Student: The target is the bacterial nucleoid-associated protein SAMN00768000_1079, or possibly one domain of it: MGFNANNMQKMMKQVQKMQQDMARVQEELQHEMVEVETGGVVKAVFNGHGEIQSITIQPEAVDPSDVEMLQDLILAAVREGQKKSQELASSRLNDVTKGMNLPNIPGLM

The starting binder is an antibody Fv: VH: QITLKESGPTLVKPTQTLTLTCTVSGFSLDDDRVHWIRQPPGKALEWLGVISSKKTYRYNAAFMSRLTITKDNSKNQVVLTMNNMDPVDTATYYCARSEDPDDQFEYWGQGTLVTVSS VL: DIQMTQSPSSLSASVGDRVTITCKASQDIGFWLAWYQQKPGKAPKLLIYDTEFNITGVPDRFSGSGYGTDFTFTISSLQPEDIATYFCQQDFSRRLTFGQGTKLEIK

Backbone model:
Amino acid sequence: MGFNANNMQKMMKQVQKMQQDMARVQEELQHEMVEVETGGVVKAVFNGHGEIQSITIQPEAVDPSDVEMLQDLILAAVREGQKKSQELASSRLNDVTKGMNLPNIPGLM
Amino acid sequence: QITLKESGPTLVKPTQTLTLTCTVSGFSLDDDRVHWIRQPPGKALEWLGVISSKKTYRYNAAFMSRLTITKDNSKNQVVLTMNNMDPVDTATYYCARSEDPDDQFEYWGQGTLVTVSS
Amino acid sequence: DIQMTQSPSSLSASVGDRVTITCKASQDIGFWLAWYQQKPGKAPKLLIYDTEFNITGVPDRFSGSGYGTDFTFTISSLQPEDIATYFCQQDFSRRLTFGQGTKLEIK
Repeated sequence: MGFNANNMQKMMKQVQKMQQDMARVQEELQHEMVEVETGGVVKAVFNGHGEIQSITIQPEAVDPSDVEMLQDLILAAVREGQKKSQELASSRLNDVTKGMNLPNIPGLM
Repeated sequence: QITLKESGPTLVKPTQTLTLTCTVSGFSLDDDRVHWIRQPPGKALEWLGVISSKKTYRYNAAFMSRLTITKDNSKNQVVLTMNNMDPVDTATYYCARSEDPDDQFEYWGQGTLVTVSS
Repeated sequence: DIQMTQSPSSLSASVGDRVTITCKASQDIGFWLAWYQQKPGKAPKLLIYDTEFNITGVPDRFSGSGYGTDFTFTISSLQPEDIATYFCQQDFSRRLTFGQGTKLEIK
């Protein structure tokens, strides 16, 4: 039956397009920035791959007699930034797979 | 009717901060993104950046240290702020709309020439 | 960032000629490439998106082709109103870059 060859070719083109869309999303996430701030004094910026890009600390947050407070503020900013970055990435990948009406292929989703 | 219009000063002195406002109509800033793009006289277009509907942004690396883009959806405005202007920043500044998910620009403002000179 | 290099930087042709402009990307950008026309003192006008699709109202004499790193823009029969500078633009990386432009003149 020659019909199975045509169906296979259509599926291969759909997989190729999905791979191209996913590659583009990965490139987009590399350069899209998410800002978080804790205590009004610590700001962290992450890209969509969960990579920290910068930390900005206001001078009034720096108290040599209370280093633990500064550590807690930084840790909170880093944790929140990683979380927001993961949410952004998941949302963008879900949009690609949902819009393409893909079969359930392990490892692609 | 989709429109974009840039407004702000046309002459800025070196070291001053430039603020340009893009006022839009005919679409929602919740759905579509507005980019800032400039063109120095006789030169190629340079993309500056965009702010997304989720308080995320992308800026051209060459300008990240002095560039901020903000928006006010209730006023239909997207604002470019660019610190420490230099004569090499003399250019026509455009705002342009893209539709999710792609950044292709069917709709542009008329552009505003900003001259940076003593 | 992804560099977009156009060739030629300028060209002169007669009405009715076939004109070809190329654009090369410094890395694989798939089909995420657009072509613009810009006349002096005006904002760019989008002609072609996603490599090959004409915007509504753009004449069929304008066409695009390519994939990956090598792209071609063609005017099948040059008209007097086609005097302009033409640019390619990639939106694969989402930190957008434009070609340096090709200035097209009529002999």

Where is the site?

Tutor: It spans a helix carrying target R24, E28 and H31, continues through E32 into a strand at M33, and includes helical L88 and R92. HC and LC mark the binder's heavy and light chains, each numbered sequentially. All structures and outcomes here are computed, not measured.

Student: Does HC D103N reduce the binder's affinity for the target?

Tutor: Yes, predicted affinity seems to decrease. This CDR-H3 aspartate has no stable target contact, and the variant cannot be placed reliably, so the contacts offer no explanation.

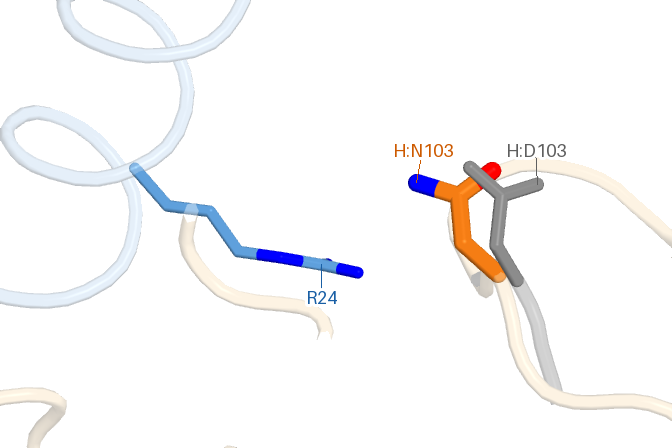
HC D103N overlaid on the earlier pose near target R24, with the old side chain gray, the new orange and target residues blue. In every panel, a dashed line is a polar contact in that particular model; the text follows the consensus of the predictions, so the two can differ.

Student: Is this binder improved by LC D91T with LC S93R?

Tutor: It appears not; predicted binding worsens. In CDR-L3, D91 makes a salt bridge and backbone hydrogen bond with target R24, while LC S93 grazes target E27 and E28. The variant's pose is uncertain, and this trial cannot separate the substitutions.

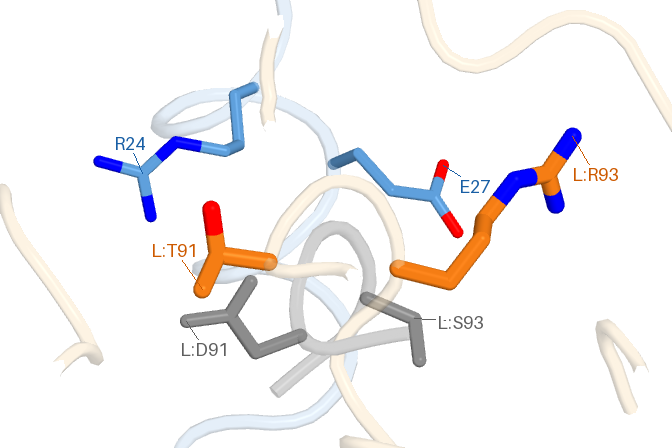
LC D91T and S93R, with target R24 and E27.

Student: Can you tell me whether LC S93K with LC R95P improves or worsens binding?

Tutor: The pair is predicted to worsen it. LC S93 is peripheral, but LC R95 rests against target H31 and hydrogen-bonds to it. Proline might remove that contact or distort the loop, though there is no dependable pose to check.

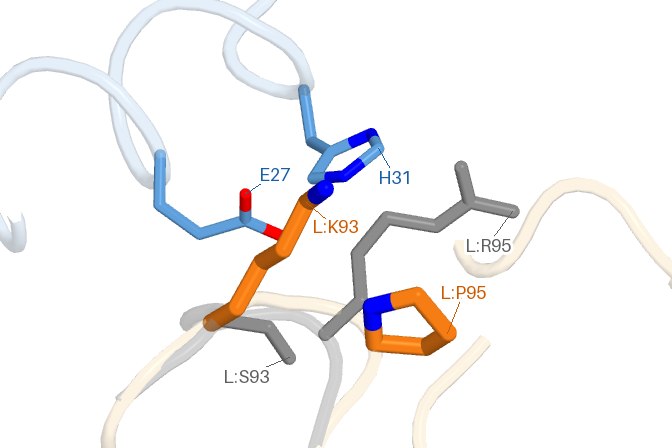
LC S93K and R95P overlaid on the earlier pose, with target E27 and H31.

Student: Does LC S93R alone reduce binding?

Tutor: Yes, it reduces modelled binding, so the start remains the incumbent. Arginine looks suited to target E27 and E28, yet no clear pose emerges. Perhaps the loop needs a small residue here.

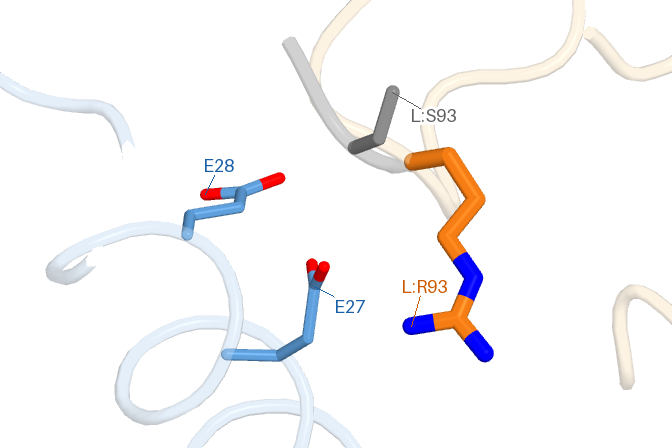
LC S93R, with target E27 and E28.

Student: I'm thinking about HC P101S with LC D91G. Worth it?

Tutor: Probably, yes. A gain is predicted, and both carry forward. HC 101, in CDR-H3, only brushes target R24 before and after, while LC G91 gives up aspartate's salt bridge to it. The contacts don't explain the gain; added loop flexibility might, but neither substitution can take sole credit.

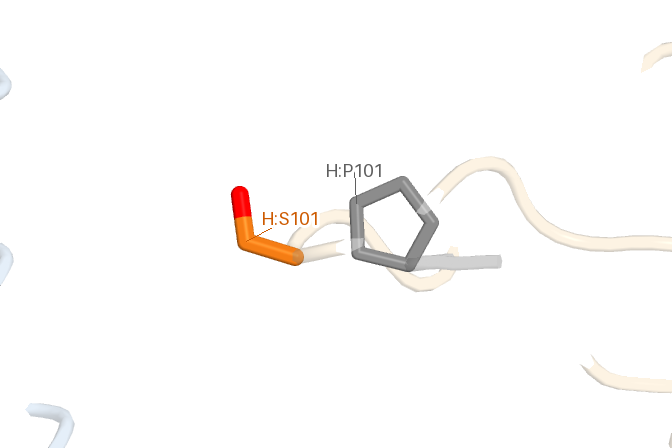
HC P101S, with no target residue close enough to draw.

Student: Is LC F92M with LC R95K predicted to improve on the incumbent?

Tutor: No, they are roughly equal, so neither is kept. LC F92 lies against target A23 and R24, and methionine against Q20 and R24. Lysine loses target H31, but HC R33 gains a salt bridge to target E28 and LC R94 engages target E27, possibly compensating.

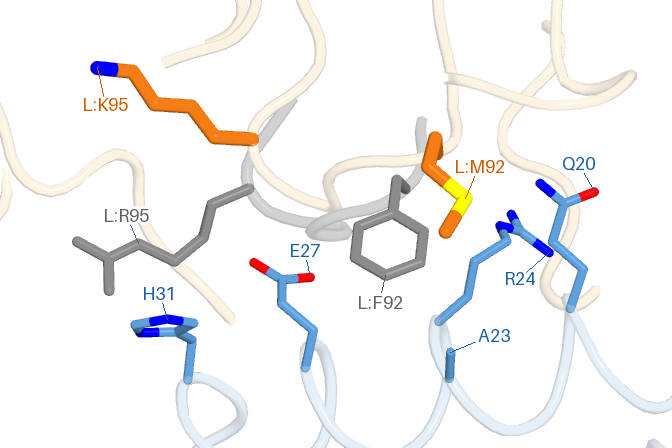
LC F92M and R95K, with target Q20, A23, R24, E27 and H31.

Student: Does LC F92G with LC S93K reduce affinity?

Tutor: Yes, computed affinity seems to fall sharply, leaving no trustworthy pose. Glycine removes the ring covering target A23 and R24, and lysine puts a long cation at LC 93. Either could contribute.

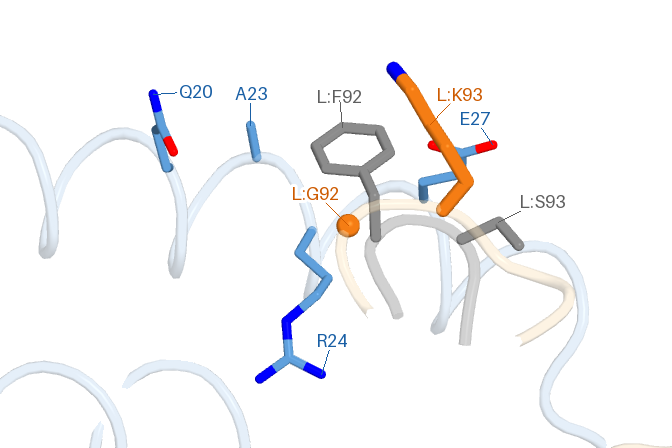
LC F92G and S93K, with target Q20, A23, R24 and E27.

Student: Is the binder improved by HC R33N with HC Y57L?

Tutor: It appears not; predicted binding worsens greatly. HC R33, in CDR-H1, sits near the similarly charged target R92. HC Y57, in CDR-H2, pairs backbones with target M33 and packs against it. Leucine may support that pairing poorly, but the new pose is unresolved and neither substitution is isolated.

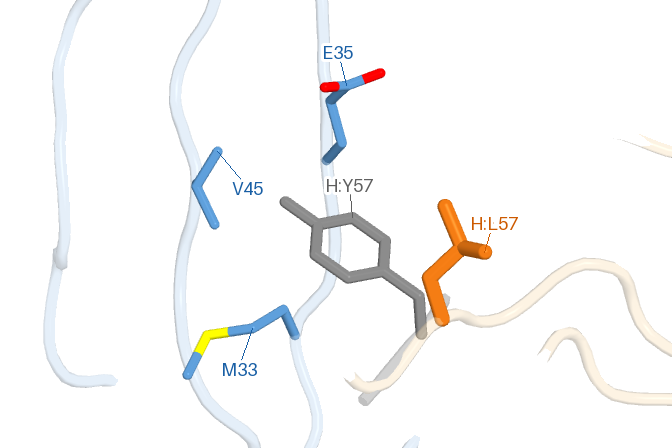
HC Y57L overlaid on the earlier pose, with target M33, E35 and V45.

Student: Does HC R33E with HC K55R improve or worsen binding?

Tutor: It worsens it, in the prediction. Glutamate removes the like-charge pairing with target R92 but scarcely reaches it. In CDR-H2, R55 keeps lysine's backbone hydrogen bond to target E35, adding packing and a salt bridge. These apparently favorable contacts leave the loss unexplained.

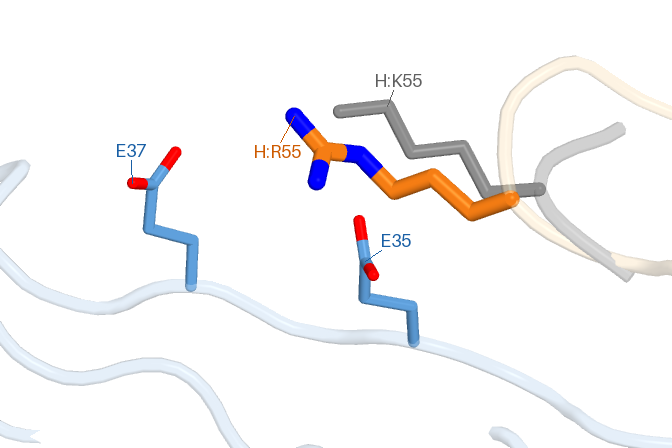
HC K55R, with target E35 and E37.

Student: Does HC T56S reduce binding?

Tutor: No, it increases predicted binding and joins the incumbent. This CDR-H2 threonine touches target V34 and L88; serine keeps L88 and nestles against E32, hydrogen-bonding to it. HC R33 gains a salt bridge to target E28, while HC S52 and K55 lose hydrogen bonds to target E32 and E35, respectively. Dropping a methyl may let the loop settle differently.

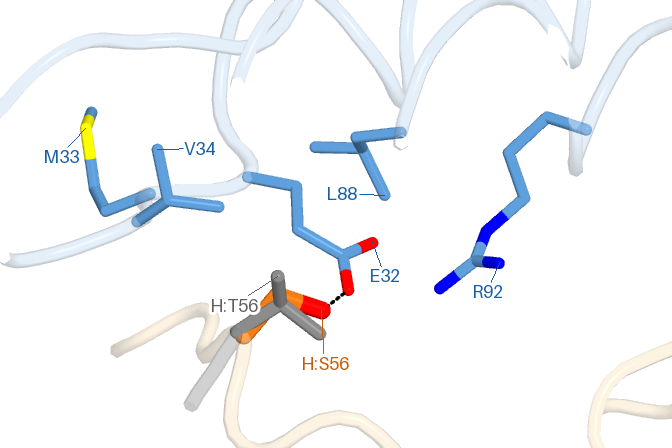
HC T56S, with target E32, M33, V34, L88 and R92.

Student: How about HC R58I? Worth it?

Tutor: Probably, yes. Stronger binding is expected, and it is kept. This CDR-H2 arginine forms salt bridges with target E28 and E32 and leans on H31; isoleucine packs against H31 and E32. Compact nonpolar packing may be worth more than salt bridges that compete with water.

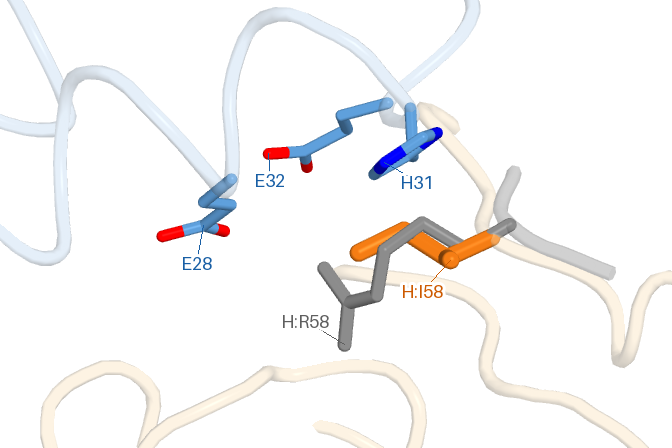
HC R58I, with target E28, H31 and E32.

Student: Is LC F31Q predicted to be an improvement on the incumbent?

Tutor: No, roughly equal, so phenylalanine stays. Its ring, in CDR-L1, rests on target K17, whereas glutamine makes no lasting contact. That packing seems dispensable.

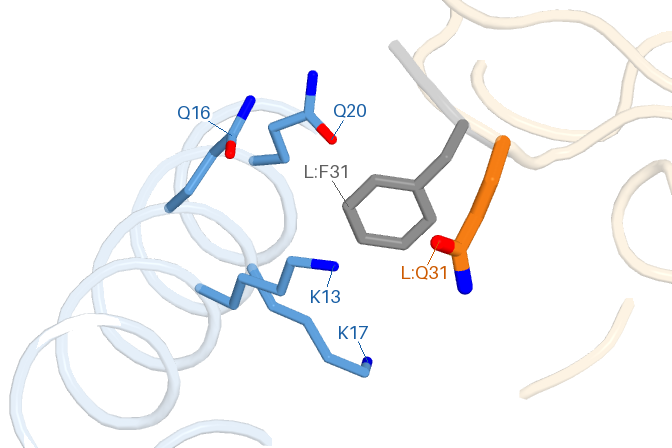
LC F31Q, with target K13, Q16, K17 and Q20.

Student: Does LC W32D with LC R94L reduce affinity?

Tutor: Yes, modelled affinity seems to decrease. LC W32 covers target D21 and R24; aspartate instead bonds with target K17 and Q20 but approaches the negative D21. Leucine keeps arginine's packing on target E28 without the salt bridge. LC G91 and F92 also lose contacts with target R24, and new HC contacts apparently cannot compensate.

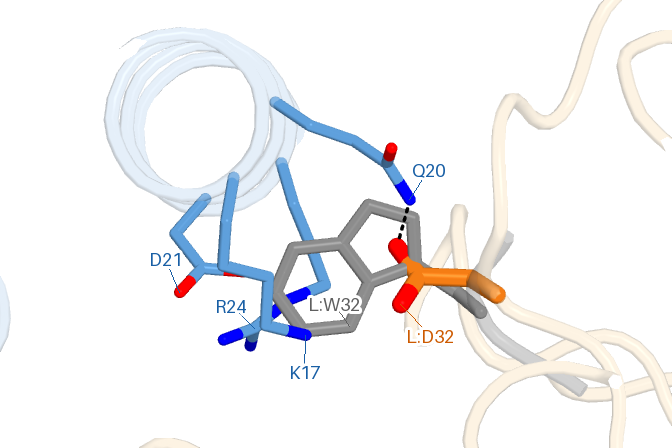
LC W32D, with target K17, Q20, D21 and R24.

Student: Is the binder improved by HC S53P with HC D100N?

Tutor: It appears so in the predictions, and both are kept. In CDR-H3, asparagine removes a negative charge near target D95, plausibly easing repulsion, while proline may stiffen CDR-H2. Neither new residue contacts the target consistently, and their separate contributions are unknown.

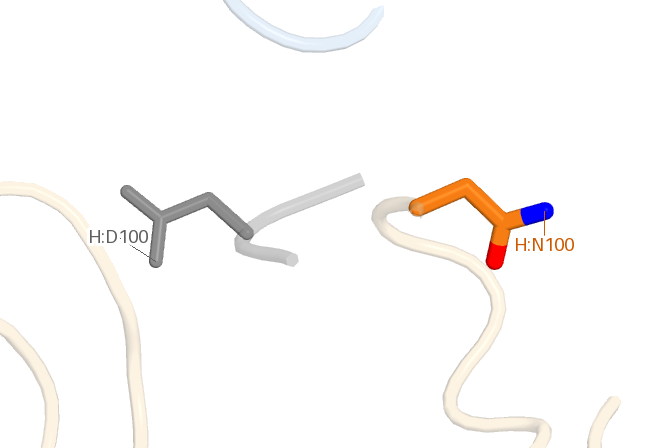
HC D100N, with the old binder overlaid on the new pose and no target residue close enough to draw.

Student: Can you tell me whether LC F31D improves or worsens binding?

Tutor: Neither; the prediction looks neutral, and the incumbent stands. A salt bridge to target K17 replaces packing against it. As with glutamine, this position seems tolerant.

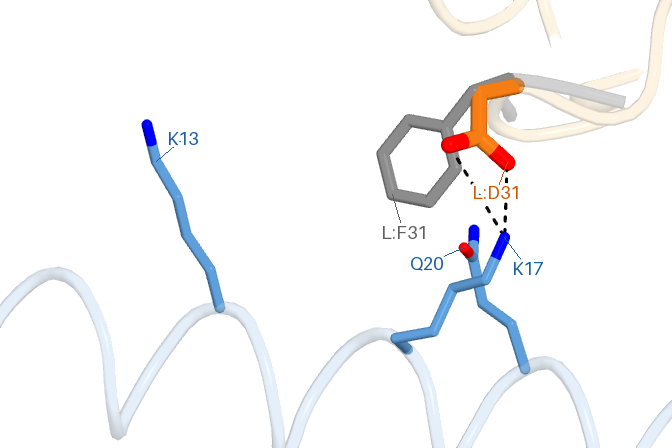
LC F31D, with target K13, K17 and Q20.

Student: Which design is best overall?

Tutor: The one carrying HC S53P, T56S, R58I, D100N and P101S with LC D91G, predicted to bind far better than the start: VH: QITLKESGPTLVKPTQTLTLTCTVSGFSLDDDRVHWIRQPPGKALEWLGVISPKKSYIYNAAFMSRLTITKDNSKNQVVLTMNNMDPVDTATYYCARSENSDDQFEYWGQGTLVTVSS VL: DIQMTQSPSSLSASVGDRVTITCKASQDIGFWLAWYQQKPGKAPKLLIYDTEFNITGVPDRFSGSGYGTDFTFTISSLQPEDIATYFCQQGFSRRLTFGQGTKLEIK

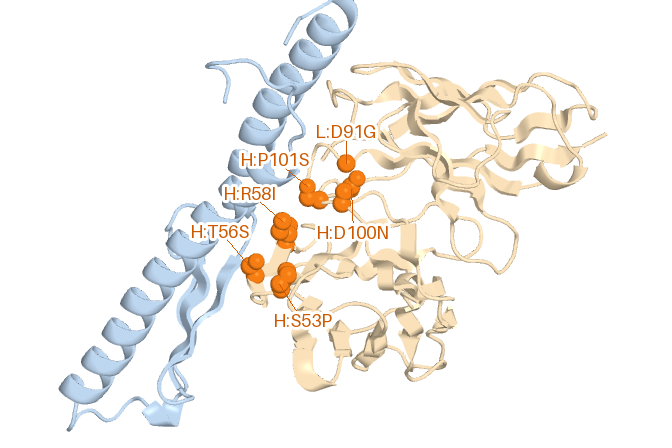
The final complex, with the target pale blue, the binder pale orange and side chains differing from the start as orange spheres.

Student: What does this target want from a binder?

Tutor: The predictions favor bulky nonpolar side chains around target R24: tryptophan at LC 32 and phenylalanine, or perhaps methionine, at LC 92, with HC D102 supplying a countercharge. Arginines at HC 33 and LC 94 pair with target E28, and LC R95 meets target H31. Along target H31 to M33, they favor a small hydroxyl at HC 56, tyrosine with backbone pairing at HC 57 and a compact hydrophobe at HC 58.

They argue against long cations at LC 93, neutralizing HC D103 and, more tentatively, acids near target D21 or D95 and stripping the central aromatics. An extra salt bridge alone does not promise better predicted binding.